Client: My target is a hemerythrin family protein from Chitinivibrio alkaliphilus: MINTLHFSICNKQDHTFQKSLIDAIENYTKIHFQTEEHLLEKSNYPELASHRKLHDELAIRREHINKEFIDHDDYVTLLQFLKEWWTNHINKDDMEYVSHVMEYIHN

The starting design is a 92-residue minibinder: SGEIVAKQDAAQARFEGLANEAENIVNTQPVPHPEEVRALLTKVRSNLDEIRYKKKNMDVSNEKSVELYMLRAMQAFDKIVEYLIEISLKQN

Predicted complex (target, then binder):
């Protein structure tokens, strides 16, 4: 009982994990975009410009959410946005180029 | 071209650093099924090690294999990020 209440209070006051995760995701997102755009450029992927636009659109949406988030400390909303965007990007947008890049690599 | 190569080299070095950060999260936080993240980290590091080995040995004949290793490392780390977001949301 006491340990459960202490844990609950610490979780509400300690957003350290969520903040650390969000920072790591933002840092990795930059690396993901750079790596991906390099591969698409080297392979002459025809839709590179469209794919870059998806990356630019994330930056715009992040800035908008960050403005609304600043006053509310709402890490859950930010993480939910990142989950939805990241899952869609990885499982849909990024799958569109895989066969092209693999043909480039194997030729 | 020179700018793009410099960006890739910087991204590779940061990618290695982020793999270390992800491992630290798994080792210090109550992550359910940390073995899944560690298996993906092993795949990330294994591919980065192949790139590092080719650079040290000046093996330019396999430039496209470097691209393959980077793609595989990225795809494995993408799954780590997706998983960590999911567990972060389930802990609320």
């Amino acid at each position: 009982m006491i340990n459960t209440l202490h844990f609950s209070i610490c979780n509400k006051q300690d957003h350290t994990f969520q903040k650390s995760l969000i920072d790591a995701i933002e840092n990795y997102t930059k690396i993901h975009f750079q790596t991906e755009e390099h591969l698409l450029e080297k392979s002459n992927y025809p839709e590179l410009a469209s794919h870059r636009k998806l990356h630019d659109e994330l930056a715009i949406r992040r800035e908008h959410i960050n403005k609304e988030f600043i006053d509310h400390d709402d890490y859950v909303t930010l993480l939910q946005f990142l989950k939805e965007w990241w899952t869609n990007h990885i499982n849909k947008d990024d799958m569109e180029y895989v066969s092209h890049v693999m043909e480039y690599i194997h030729n | 071209s020179g700018e793009i190569v410099a960006k890739q080299d910087a991204a590779q070095a940061r990618f290695e650093g982020l793999a270390n950060e992800a491992e630290n999260i798994v080792n210090t936080q109550p992550v359910p099924h940390p073995e899944e993240v560690r298996a993906l980290l092993t795949k990330v590091r294994s591919n980065l090690d192949e790139i590092r080995y080719k650079k040290k040995n000046m093996d330019v004949s396999n430039e496209k294999s470097v691209e393959l290793y980077m793609l595989r490392a990225m795809q494995a780390f993408d799954k780590i990020v997706e998983y960590l977001i999911e567990i972060s949301l389930k802990q609320n």

Where do they meet?

Consultant: Mostly along the binder's third helix, which lies across the target's helices. Its start meets target L39, Y104 and I105, its middle Y28, H32 and W86, and its end L21, L79 and K83. The binder's first helix adds contacts alongside. Every structure and change in binding here is computed, with nothing measured in a lab.

Client: Does I85V in the binder give stronger binding than the starting design?

Consultant: No, predicted binding is about the same. Late in the third helix, I85 rests against target I25, L82 and K83. The smaller valine keeps I25 and K83 but loses L82, apparently at little cost. Isoleucine stays.

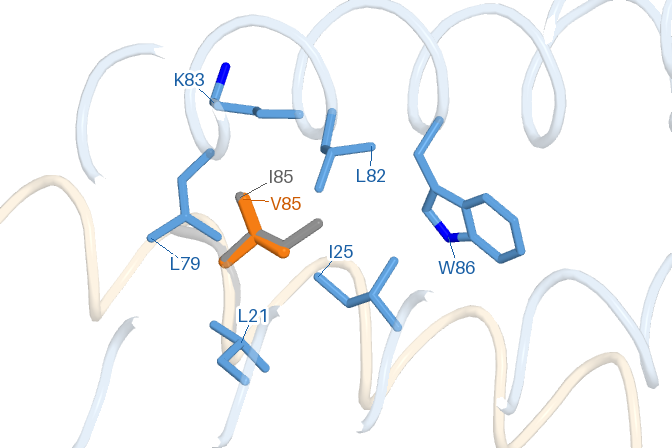
I85V with target L21, I25, L79, L82, K83 and W86; the old side chain is gray, the new one orange and the target's residues blue. Throughout, dashed lines are the polar contacts of just the one model drawn; only those that persist from model to model count as bonds in the text.

Client: Does E67Q reduce the binder's affinity?

Consultant: No, modelled affinity seems steady. E67, early in the third helix, hydrogen-bonds to target H38 and touches L39 and I105. Glutamine, neutral but still polar, retains only L39, which suggests that neither the charge nor that bond is essential. The substitution is not kept.

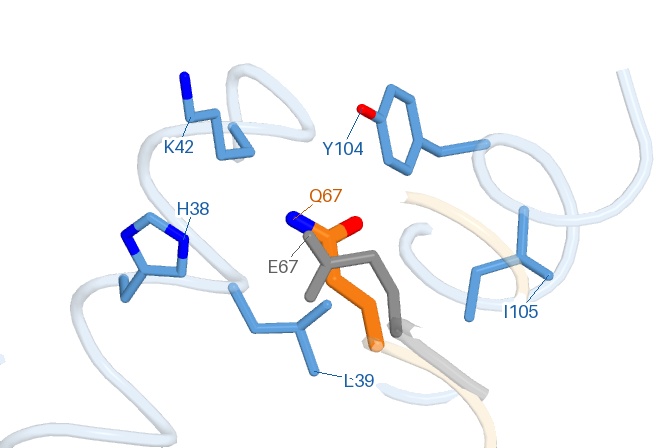
E67Q with target H38, L39, K42, Y104 and I105.

Client: After K64I, does binding go down?

Consultant: Yes, it is predicted to go down. Near the start of the third helix, K64 lies against target Y104 and I105 and hydrogen-bonds to the backbone of Y104 and N107. Isoleucine preserves the packing but has no amino group to make those bonds, which probably explains the loss. K64 stays.

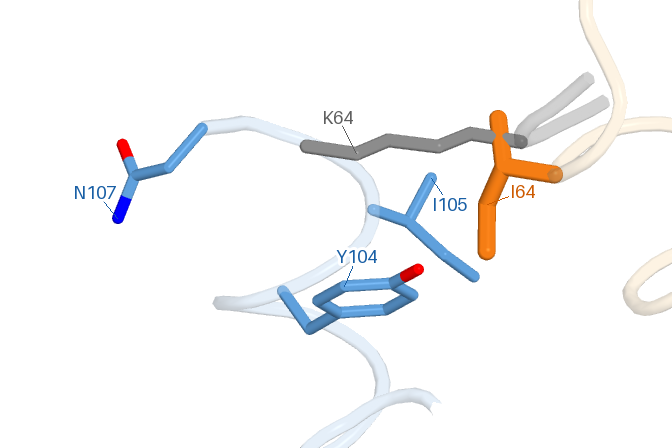
K64I beside target Y104, I105 and N107.

Client: Would you expect F15L to improve, impair or maintain binding?

Consultant: It likely improves predicted binding, making this candidate the best design so far. In the first helix, F15 touches target Y28 and I31, while leucine touches only Y28. Elsewhere, binder E67 gains a hydrogen bond to target Y104, and binder S88 and Q91 reach target F17, though some packing against target T35 and W86 is lost. The smaller side chain may let the third helix settle more favourably.

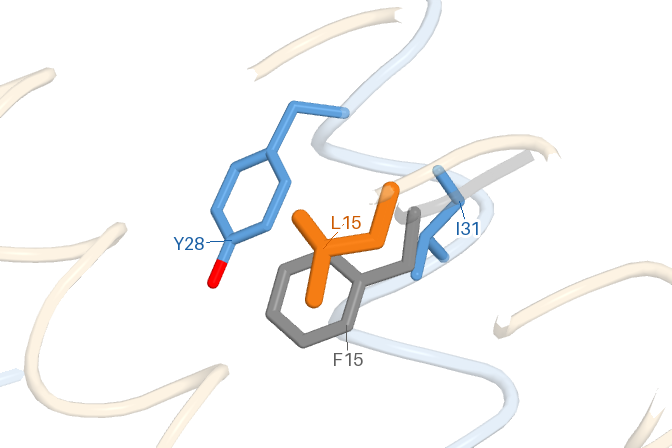
F15L beside target Y28 and I31.

Client: With F15L in place, how does E67L affect the favourability of binding?

Consultant: It goes down in the prediction. Leucine keeps target L39 and adds K42, but cannot make glutamate's hydrogen bond to target Y104. Binder E82 also loses its bond to target N91. Since glutamine is tolerated in the starting design, polarity may matter more here than charge. E67 stays.

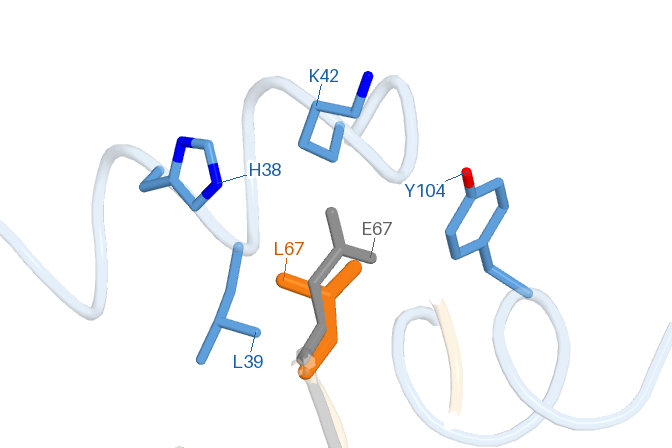
E67L with target H38, L39, K42 and Y104.

Client: Does F77L bring stronger binding than the best design so far?

Consultant: No, predicted binding weakens sharply, so F77 stays. Both side chains touch target Y28 from the middle of the third helix, so that contact alone doesn't explain the drop. An aromatic ring may fit against tyrosine in a way leucine cannot. Other contacts also disappear, including binder E67 with target Y104 and binder V81 with target I25.

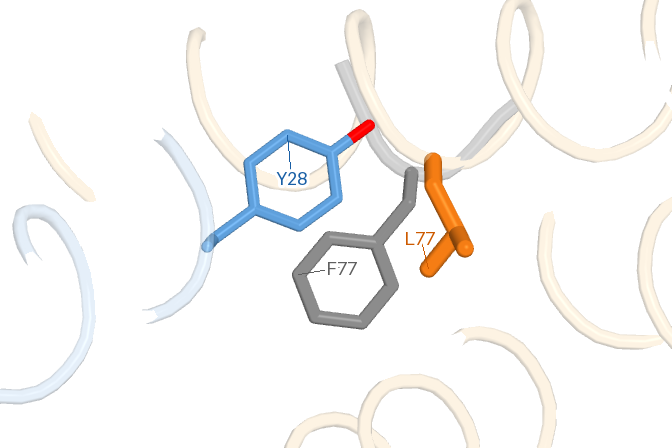
F77L beside target Y28.

Client: Does L71M lower affinity?

Consultant: No, computed affinity seems unchanged. Leucine and methionine both rest on target L39 from the third helix, suggesting that either hydrophobic side chain fills the space. Binder L18 loses touch with target I31 without evident cost. L71 is retained.

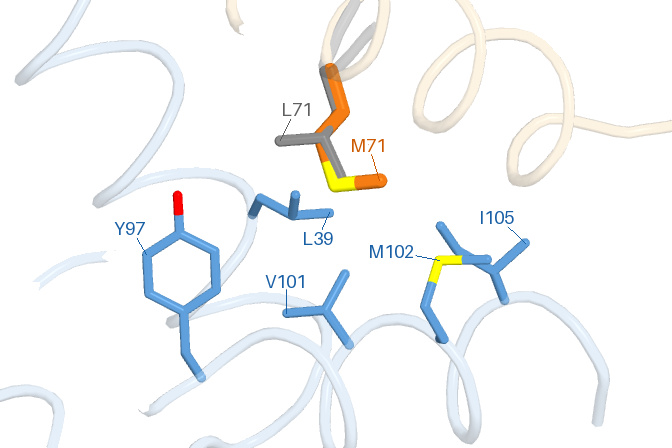
L71M with target L39, Y97, V101, M102 and I105.

Client: Does binding fall after D78I?

Consultant: Yes, it is predicted to fall steeply. Midway along the third helix, D78 hydrogen-bonds to target Y28 and H32, and through its backbone to target W86. Isoleucine's side chain cannot hydrogen-bond and may leave polar partners unsatisfied. This candidate has no reliable modelled placement on the target, so its contacts are unknown. D78 stays.

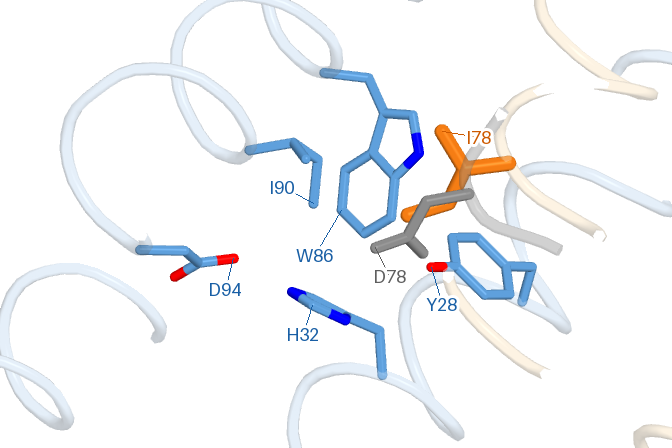
D78I with target Y28, H32, W86, I90 and D94.

Client: What is your estimate for K79E: better, worse or unchanged binding?

Consultant: Likely better, according to the prediction. This third-helix position only grazes target N91 with either residue, so direct contacts don't explain the gain. The charge reversal may act indirectly, since the first helix changes its contacts. Binder I4 gains target T35, and binder K7 meets target I31 and hydrogen-bonds to Q34. Binder R14, L15 and L18 give up target I31, Y28 and N27, respectively. The best design so far now carries F15L+K79E.

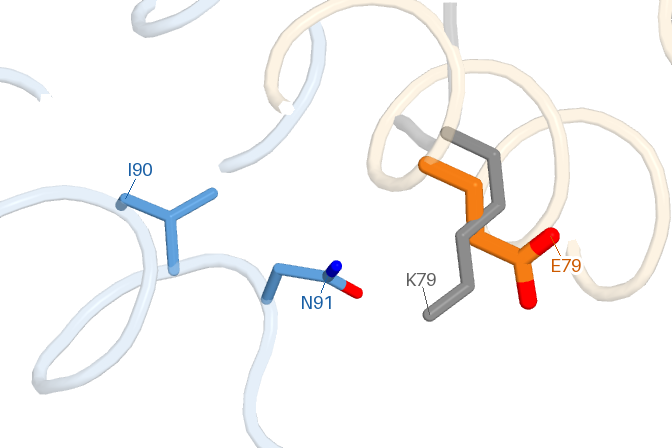
K79E beside target I90 and N91.

Client: What does A11I do to the favourability of binding?

Consultant: It is essentially unaffected in the model. A11, in the first helix, hardly reaches target Y28 and I31, whereas isoleucine packs against both. Binder R14 also gains a hydrogen bond to the backbone of target S20. The extra contacts bring no clear benefit, and alanine stays.

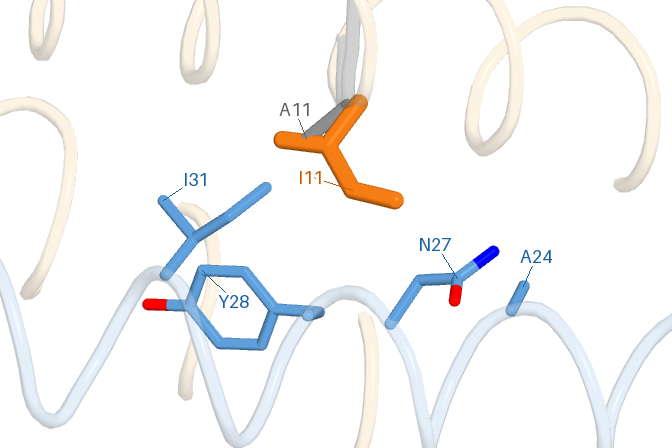
A11I with target A24, N27, Y28 and I31.

Client: Does R72V strengthen binding over the best design so far?

Consultant: No, modelled binding is much weaker. From the third helix, the long R72 side chain lies against target M102, while valine finds no lasting contact. The binder shifts, and its I4 and K7 contacts give way to ones from its R14, L15 and L18. Arginine's reach may help hold the binder in position, so it is kept.

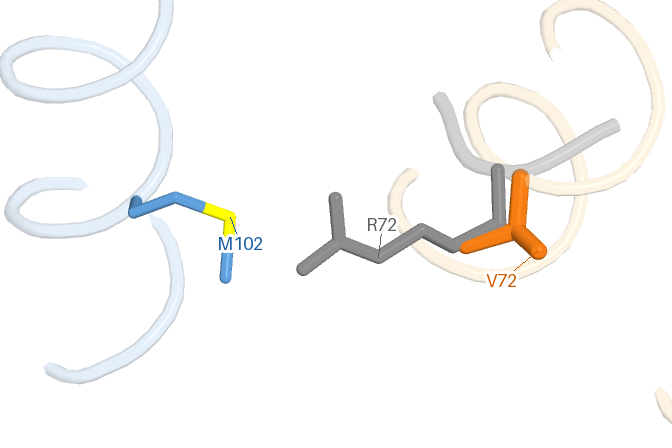
R72V beside target M102.

Client: Does E63Q cost the binder affinity?

Consultant: Yes, predicted affinity seems to drop a great deal. At the start of the third helix, E63 forms a salt bridge with target K42. Glutamine is similar in size but uncharged, and only brushes that lysine. The binder shifts here too, losing its I4 and K7 contacts. The charge pair probably acts as an anchor, and E63 stays.

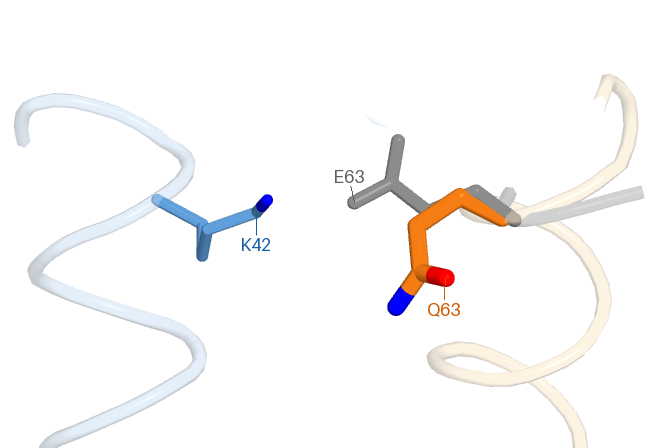
E63Q beside target K42.

Client: With D78N, does binding go down?

Consultant: Yes, computed binding goes far down. Asparagine keeps the hydrogen bond to target Y28 and touches I90, but the bonds to target H32 and W86 are gone. The binder shifts and its I4 and K7 let go. As both isoleucine and this close mimic fare badly, the site seems to need aspartate's carboxylate, with its charge and two accepting oxygens. D78 is retained.

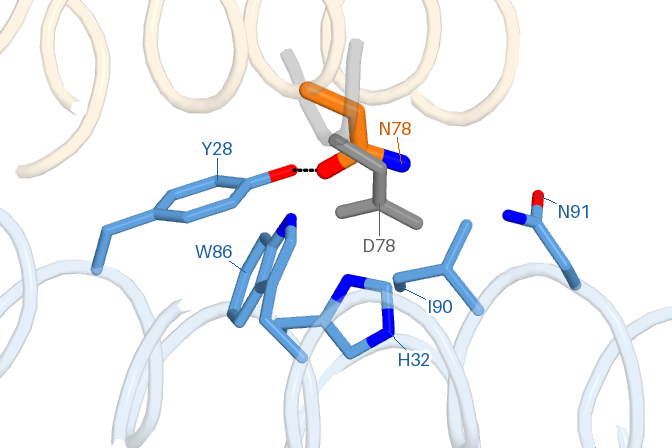
D78N with target Y28, H32, W86, I90 and N91.

Client: Is E21F likely to improve, impair or maintain binding?

Consultant: It likely maintains predicted binding. E21, in the first helix, already touches target F17. Phenylalanine keeps that contact and adds target T16, but a ring seems to offer no advantage here. The substitution is not carried forward.

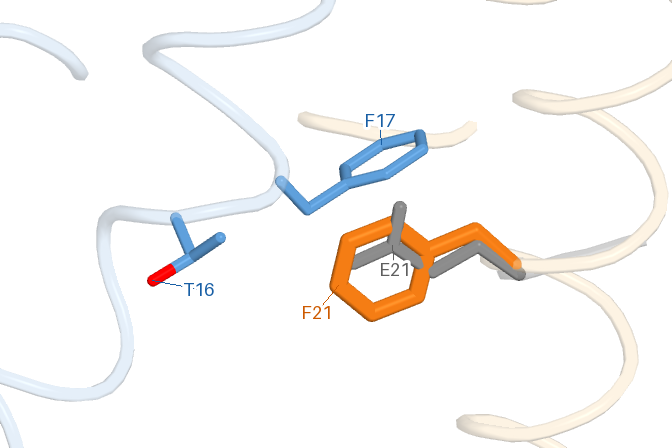
E21F beside target T16 and F17.

Client: How does the favourability of binding respond to L18M?

Consultant: It is predicted to stay about level. Binder L18 sits against target F17, S20 and L21 from the first helix. The longer, flexible methionine keeps these and also reaches target A24. Leucine apparently covers the patch well enough, and it stays.

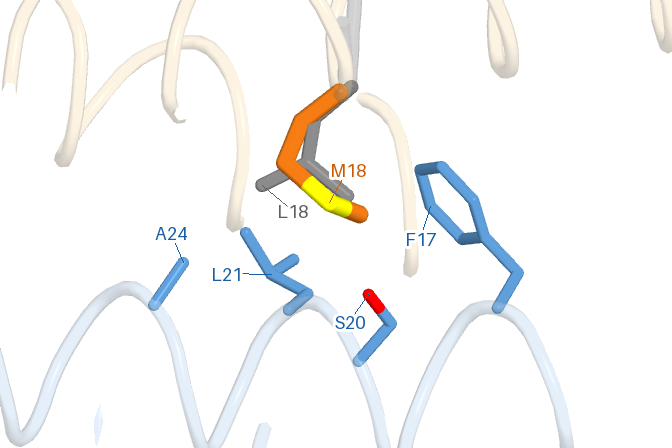
L18M with target F17, S20, L21 and A24.

Client: Does I25L in the binder give stronger binding than the best design so far?

Consultant: No, expected binding roughly matches it. Toward the end of the first helix, either residue rests on target F17. They are equally sized and hydrophobic, and the different branching seems unimportant. Isoleucine stays.

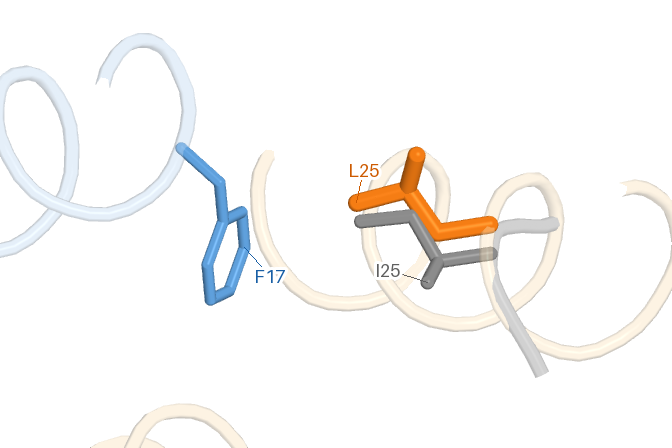
Binder I25L beside target F17.

Client: Which design comes out best overall?

Consultant: The one with F15L+K79E, predicted to bind far better than the starting design, with a confidently modelled interface. Its sequence is: SGEIVAKQDAAQARLEGLANEAENIVNTQPVPHPEEVRALLTKVRSNLDEIRYKKKNMDVSNEKSVELYMLRAMQAFDEIVEYLIEISLKQN

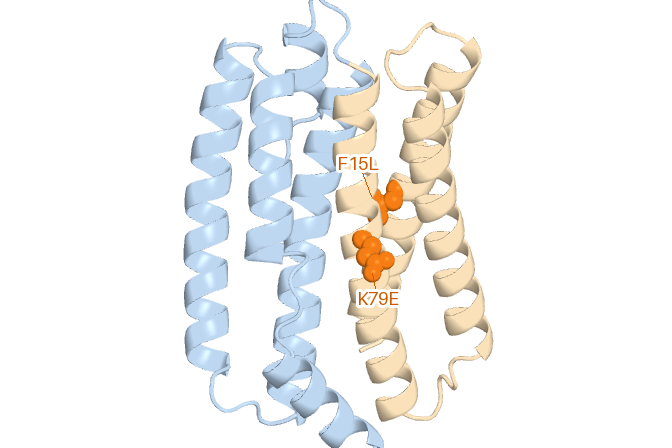
The whole final complex, with the target pale blue, the binder pale orange and the F15L+K79E side chains as orange spheres.

Client: What does this target want from a binder?

Consultant: The predictions favour a hydrophobic third-helix face held by specific polar contacts. At its centre, they call for aspartate at binder position 78 to bond with target Y28 and H32, and phenylalanine at 77 against target Y28. Toward its start, they favour an acid at 63 for target K42, lysine at 64 for the backbone of target Y104, a polar residue at 67, and arginine's long side chain at 72 for target M102. Binder L71, M74, V81, I85 and L89 supply packing, and similar hydrophobic residues are tolerated at 71 and 85.

They also favour leucine at binder position 15 and glutamate at 79, apparently through effects on contacts elsewhere. Extra bulk at 11, 18 or 21 in the first helix adds contacts without clear predicted gain. The changes to avoid are neutralising binder E63 or D78, removing the ring at 77, and putting branched hydrophobic residues at 64, 67, 72 or 78.